# Interface substitutions in a minibinder against a Nocardioides nucleoside 2-deoxyribosyltransferase

Target sequence, nucleoside 2-deoxyribosyltransferase from Nocardioides (possibly one domain of the protein): MRAYLAAPYAAREQVFNYARDLVRLEFDVTASWIEELHDINAGTIGAAKDLHPGEVAGHALTDLDDIERCDVLVVFTGNYIESFGFDAALLHTGGRHVETGYALAKGKPVFVVGEPENVFHRLPQVTVADSWLELVGALVEHRDAGLAT

Starting binder, 71 residues: MKIKAEKFKNEDGEERFRFEVEFGGKEYEVEFPADDEFADLYEEAVELYEEGDDERAFIAIAYIMLRVRRR

Predicted structure:
Amino acid sequence: MRAYLAAPYAAREQVFNYARDLVRLEFDVTASWIEELHDINAGTIGAAKDLHPGEVAGHALTDLDDIERCDVLVVFTGNYIESFGFDAALLHTGGRHVETGYALAKGKPVFVVGEPENVFHRLPQVTVADSWLELVGALVEHRDAGLAT
Amino acid sequence: MKIKAEKFKNEDGEERFRFEVEFGGKEYEVEFPADDEFADLYEEAVELYEEGDDERAFIAIAYIMLRVRRR
């Protein structure tokens, strides 16, 4: 089962650890932005400071393609990531909301980790989990239900 | 989260491992043979739990559950 992970960019190292948890449980992670972190020395990934606008647009297109080829999208809310001590000002980026909307439009199941951030997180096809481990349990149940049918 | 880890012998004298996990009002249990592969997995999960990494410990136990189903 292929999972895309969406989160505030500032939290990418924490999301890398979550991606490793899913890979251990034999999920495939389609989020190329996390896989690029695997190829770079951990903890040394520069922010987007050296990216030109055309390169930024290229990353956006890659992320949309990664979402289209996933089976499920997982989104980490700003309040969940903030609970690990991140500066709230770094968590206000809206990219994850665009990615969530794209997944919903493509008919992908959406899994939210943390407090819902908007009304779309309350749609019937959206599962909300209070913690990472509760979210992992929901993903495993979703995968197992697909195999049983 | 509470994790109980146990090494024991079954009725046939075979060495086995067990994890009992209580999390989010749910209980999880897995019992598995003490072969070389599972022995390594058991010790890893115990180490993670003893280090206080409850999330990684739970993931390690969930992986054991996945491996047990494949046998």

The site on the target is mostly helical. Its nonpolar part includes L25, L133, V136 and V140, and around these lie Y18 and the charged residues D21, R24, E134, E141, R143 and D144, with E26 in a loop. All structures and outcomes described here are computational predictions, and none comes from an experiment.

The starting binder meets the site mainly with its second helix, where F58, I59, A62 and L66 make nonpolar contacts and R56, R69 and R70 form salt bridges. Its first helix contributes E44, and its strands contribute F23 and K26. Each candidate is made from the running best, initially this design, and compared with it.

## The binder's second helix and its charged flanks

Candidate 1 combines F58L, I59W and R69M, and ranks far lower than the starting design. No reliable bound arrangement is predicted, so only the old contacts can inform the result. Binder I59 lies against target D21, R24, L25, L133 and V136, while binder F58 rests on L133 and binder R69 pairs with target D144. Tryptophan may be too bulky for so enclosed a position, but the smaller side chain at 58 and the lost charge at 69 could also contribute.

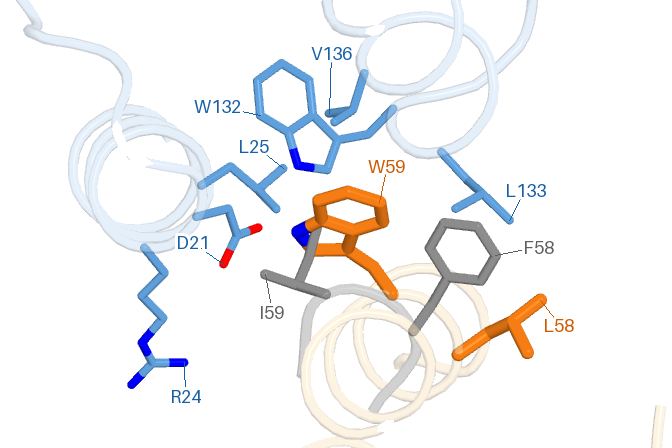
I59W and F58L, with old side chains in gray, new ones in orange, and target residues including L25, L133 and V136 in blue. Here and below, any dashes link polar atoms that lie close in one sampled model; some don't hold up in repeat predictions, and the text doesn't count them.

Candidate 2, with R56L, A60Q and L66D, is also far inferior by the score, and its placement on the target is uncertain. Leucine cannot keep the salt bridge from binder R56 to target D21, and glutamine adds bulk where binder A60 only grazes target R24. Aspartate replaces a leucine that rests on target L25, and would bring negative charge close to target E26. Any of these could be costly.

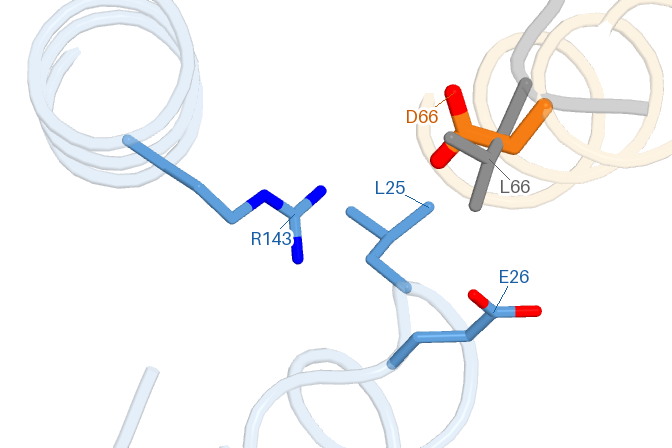
L66D laid onto the earlier design's pose, beside target L25, E26 and R143.

The substitutions E44D and R56Q make candidate 3 rank lower. Binder E44 forms a salt bridge with target R24, whereas the shorter aspartate makes no lasting contact. Glutamine at 56 still reaches target D21, but through a hydrogen bond in place of packing and a salt bridge. The combined loss of these charge pairs probably outweighs the new packing of binder R69 on target D144.

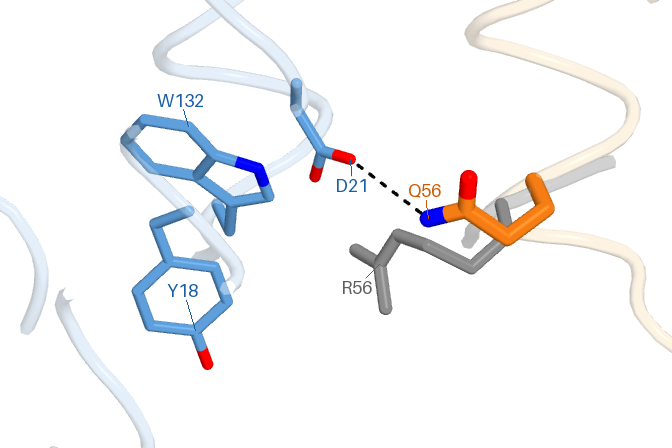
R56Q near target Y18, D21 and W132.

With A60S, A62M and L66R, candidate 4 is superior by the score. Methionine at 62 keeps alanine's contact with target L25 and extends to V136, as suits a long, flexible side chain over a nonpolar surface. Arginine at 66 gives up leucine's contact with L25, lies along target E26 and R143, and forms a salt bridge with E26, although it shares the charge of the nearby R143. Binder Y63 also comes to rest on target E26, while serine at 60 remains marginal to R24. The contacts suggest gains at 62 and 66, without separating their effects. All three substitutions enter the running best.

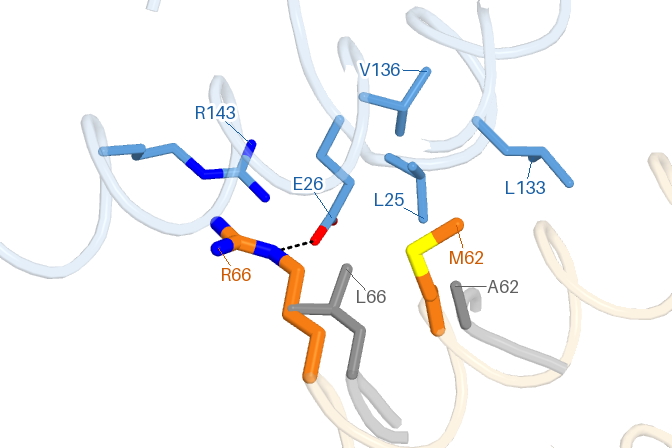
L66R and A62M with target L25, E26, V136 and R143.

Candidate 5 carries I59N, R69M and R70D and ranks far lower, with no dependable model of the complex. Asparagine puts a polar amide where isoleucine meets the target's nonpolar center. Methionine cannot replace the salt bridge to target D144, and aspartate at 70 would oppose target E26, with which the arginine pairs. The result may reflect both poorer packing and poorer charge matching.

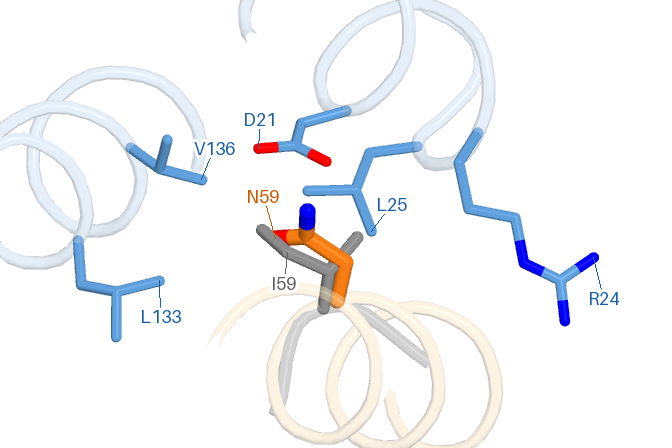
I59N laid onto the earlier design's pose, among target D21, R24, L25, L133 and V136.

K4T and R56E leave candidate 6 about level with the running best. Binder position 4, in the first strand, has no sustained contact with the target as either residue. Glutamate at 56 sits near the like charge of target D21 but finds a new partner in target R24. Meanwhile binder E44 and Y63 lose their contacts with R24, binder M62 leaves target V136, and binder R69 packs on target D144. Opposite charges side by side on the target appear to let position 56 carry either sign. Neither substitution is kept.

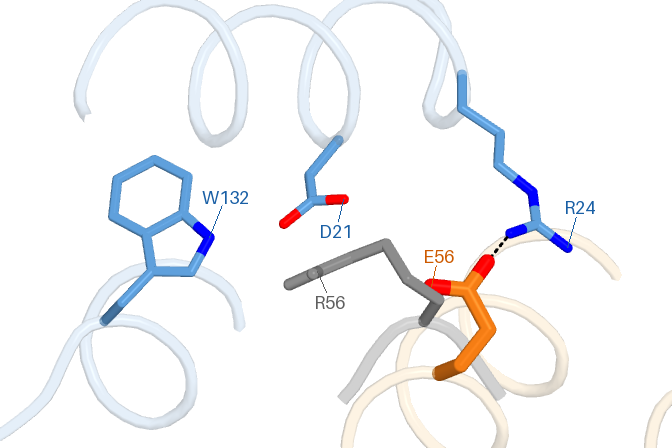
R56E with target D21, R24 and W132.

Candidate 7, containing I59P and R69I, is far inferior by the score and yields no trustworthy pose. Proline lacks a backbone amide hydrogen and tends to distort a helix, here at the binder's central contact. Isoleucine at 69 cannot pair with target D144. Every substitution at 59 has come with one at 69, so the importance of I59 is inferred chiefly from its position.

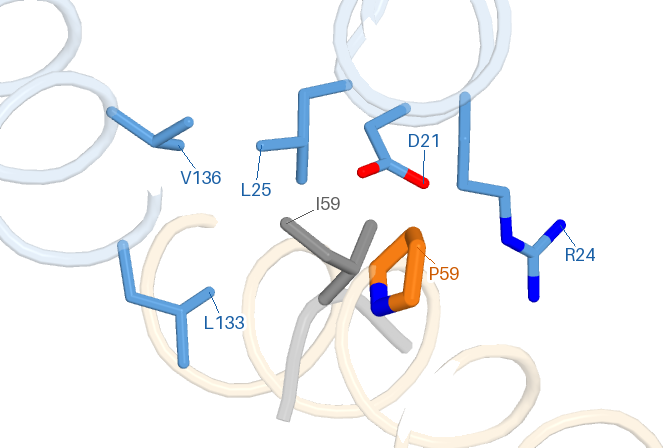
I59P laid onto the earlier design's pose, near target L25, L133 and V136.

Candidate 8 introduces R56Y and R70A and ranks lower. Tyrosine only brushes target D21, and alanine is too short to hold any contact in place of the salt bridge to target E26. Binder S60 gains a hydrogen bond to target R24, but binder M62 loses V136 and Y63 loses R24. Unlike the glutamate of candidate 6, tyrosine supplies no replacement charge pair, which may account for part of the difference.

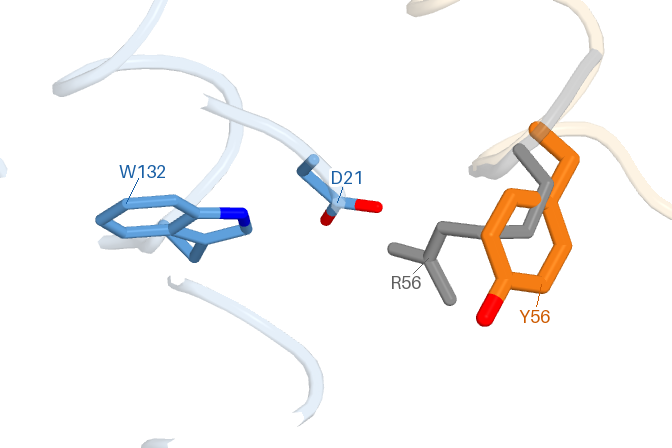
R56Y beside target D21 and W132.

S60Q together with M62N places candidate 9 far lower in the ranking, and the binder cannot be positioned with confidence. Asparagine is shorter and more polar than the methionine that covers target L25 and V136, making it a plausible cause. However, glutamine at 60, next to target R24, also occurs in candidate 2, and a cost from its added bulk cannot be excluded.

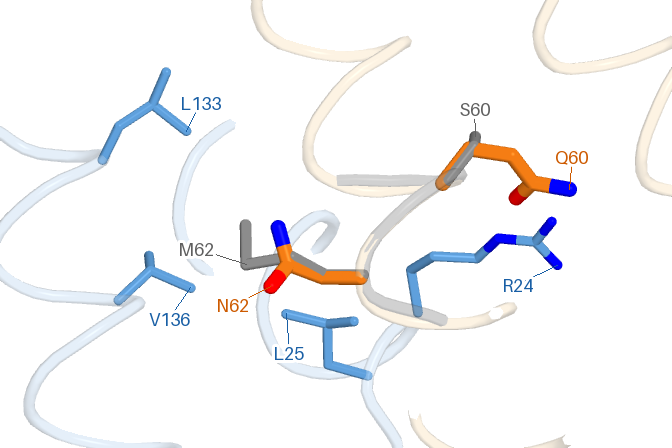
M62N and S60Q laid onto the earlier design's pose, with target R24, L25, L133 and V136.

## The binder's strands and the rim of the site

Candidate 10, with K26R and R66A, is far inferior by the score. In the running best, K26 on the binder's third strand is only lightly in touch with target E141. Arginine forms a salt bridge there and also packs on target A138. Alanine at 66, however, loses the salt bridge to target E26 and scarcely reaches E26 or R143. Although binder R70 now packs on E26, binder I59 loses target R24 and L25, and binder R56 no longer packs on target D21. Removing R66 probably unsettles the second helix, though an effect of K26R remains possible.

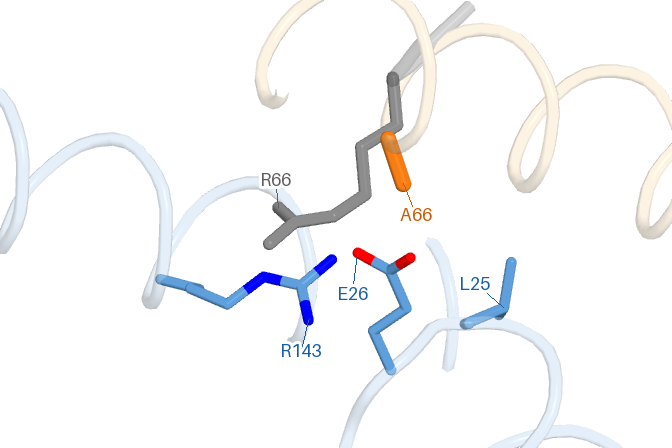
R66A near target L25, E26 and R143.

Candidate 11 pairs F23L with E55H and ranks higher. Leucine at 23, on the binder's second strand, preserves phenylalanine's contacts with target L133 and E134. Histidine at 55, early in the second helix, keeps glutamate's contact with L133, adds packing on target Y18 and hydrogen-bonds to target D21. Binder R56 lets go of D21, and binder M62 shifts from target V136 to V140. A ring that can donate a hydrogen bond plausibly suits Y18 and D21 better than a carboxylate does, but E55H is not tested alone. Both substitutions are carried forward in the new running best.

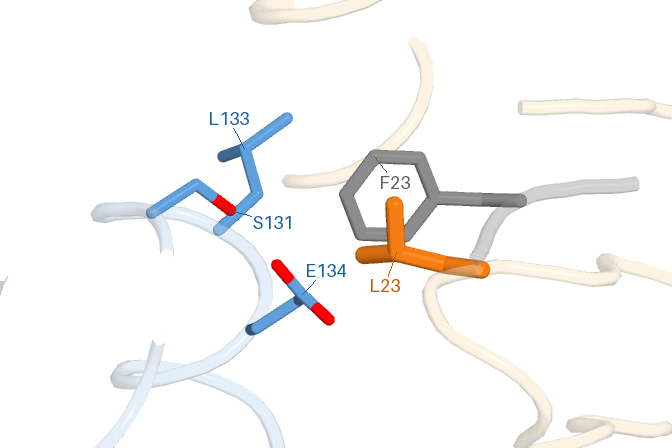
F23L with target S131, L133 and E134.

F17L, E47R and I64T produce no appreciable change in rank for candidate 12. The positions lie in the binder's second strand, first helix and second helix respectively, and none holds a contact with the target before or after substitution. That is consistent with their being tolerated, and the running best is retained.

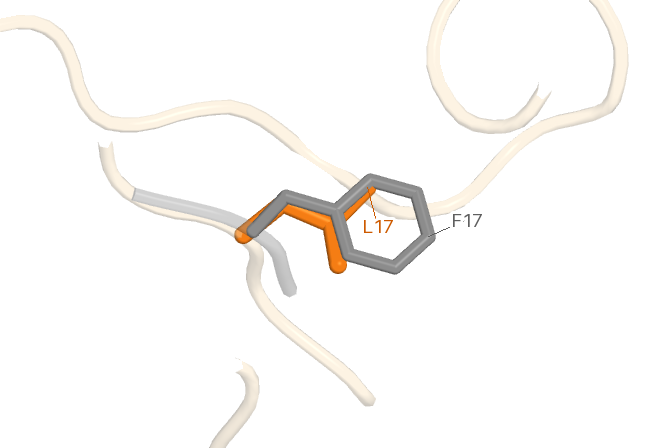
F17L, with no target residue close enough to be drawn.

Candidate 13, bearing K26G and Y28T, is inferior by the score. In the running best, binder K26 forms a salt bridge with target E141, and binder Y28 lies on target G137, where the absence of a side chain leaves room for a ring. Neither replacement maintains a contact. The third strand thus loses its hold on the target, and the flexibility of glycine may also weaken the strand itself.

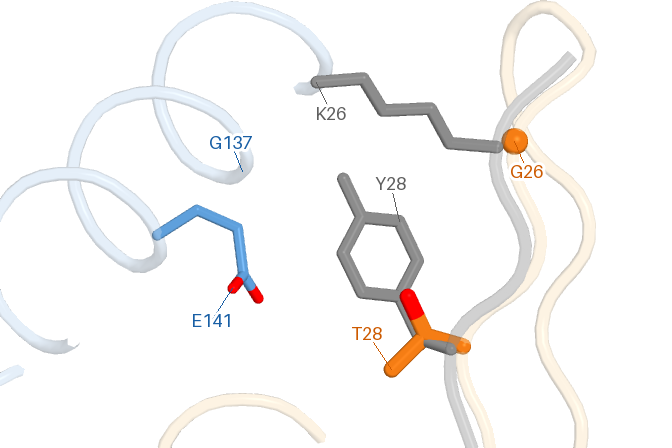
Y28T and K26G opposite target G137 and E141.

Candidate 14 makes the substitutions L23T and K26E and ranks far lower. The small, polar threonine loses target L133 and only skims E134. Glutamate at binder position 26 turns the salt bridge with target E141 into a meeting of like charges. New packing of binder M1 on L133 and of binder H55 on target D21 apparently does not make up for these changes.

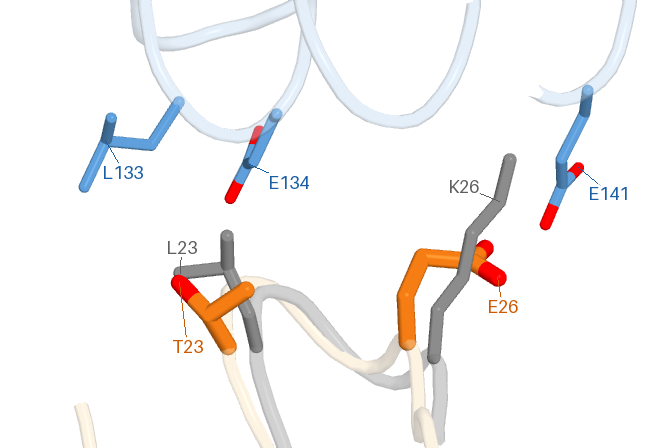
L23T and K26E with target L133, E134 and E141.

With E44H and H55N, candidate 15 is inferior by the score. Histidine at 44 does not sustain the contact that glutamate makes with target R24. Asparagine at 55 stays on target L133 but loses both the packing on Y18 and the hydrogen bond to D21, which binder R56 again engages through a salt bridge. The result fits a useful role for H55, although the loss at 44 could explain some or all of it.

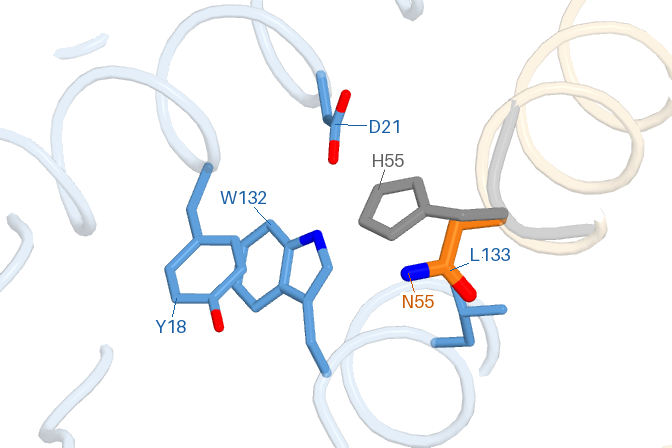
H55N among target Y18, D21, W132 and L133.

Candidate 16, with Y28I and R70I, ranks about the same as the running best. Isoleucine at 28 leaves target G137, and isoleucine at 70 exchanges the salt bridge to target E26 for a glancing contact with target L147. Binder F58 gains target V136, and binder R69 takes over from K26 in pairing with target E141. These adjustments may offset the losses. Y28 and R70 therefore appear replaceable in this setting, which suggests that the accompanying substitutions contribute to the declines of candidates 8 and 13. Neither change is adopted.

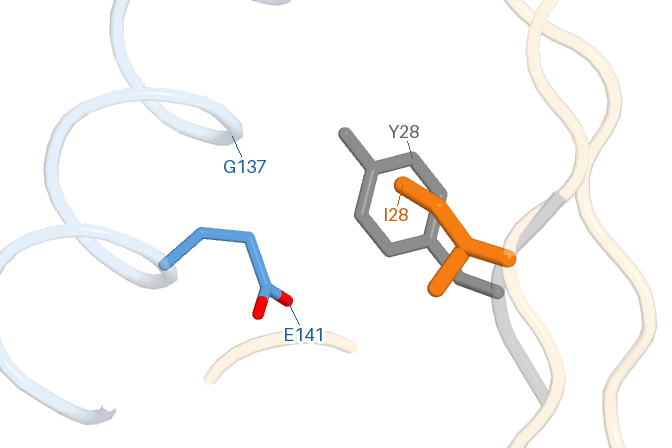
Y28I near target G137 and E141.

## The complete interface

The best design overall is candidate 11, which differs from the start by F23L, E55H, A60S, A62M and L66R. It ranks far higher than the starting design, and its interface is predicted with confidence.

Final binder sequence: MKIKAEKFKNEDGEERFRFEVELGGKEYEVEFPADDEFADLYEEAVELYEEGDDHRAFISIMYIMRRVRRR

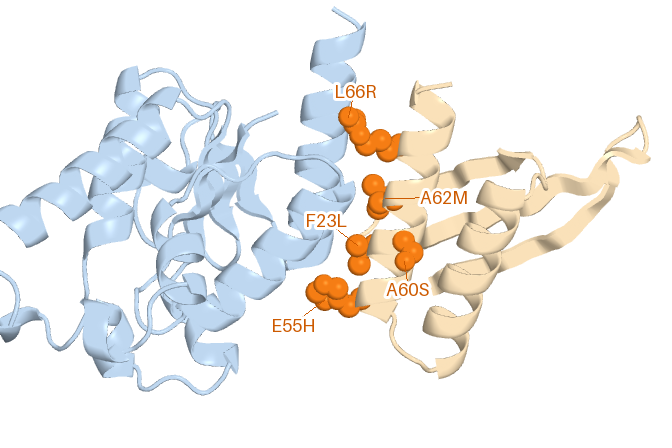
The whole final complex, with the target in pale blue, the binder in pale orange and the side chains that differ from the start as orange spheres.

## What the target wants from a binder

The predictions favor an intact helix with nonpolar side chains across target L25, L133, V136 and V140. Binder I59 occupies the center, flanked by F58 and a long, flexible M62, while leucine or phenylalanine at 23 covers L133 from the strand. Histidine at 55 suits target Y18 and D21, and position 60 stays small in the higher-ranking designs.

At the rim, the predictions favor long, complementary charges: binder R66 toward target E26, binder R69 toward D144, binder K26 toward E141 and binder E44 toward R24. Binder positions 28, 56 and 70 appear more adaptable when other contacts compensate.

The changes to avoid, each seen only in combination with others, are tryptophan, asparagine or proline at 59, short polar residues at 23 or 62, glutamine at 60, alanine or aspartate at 66, and acidic residues facing target E26 or E141.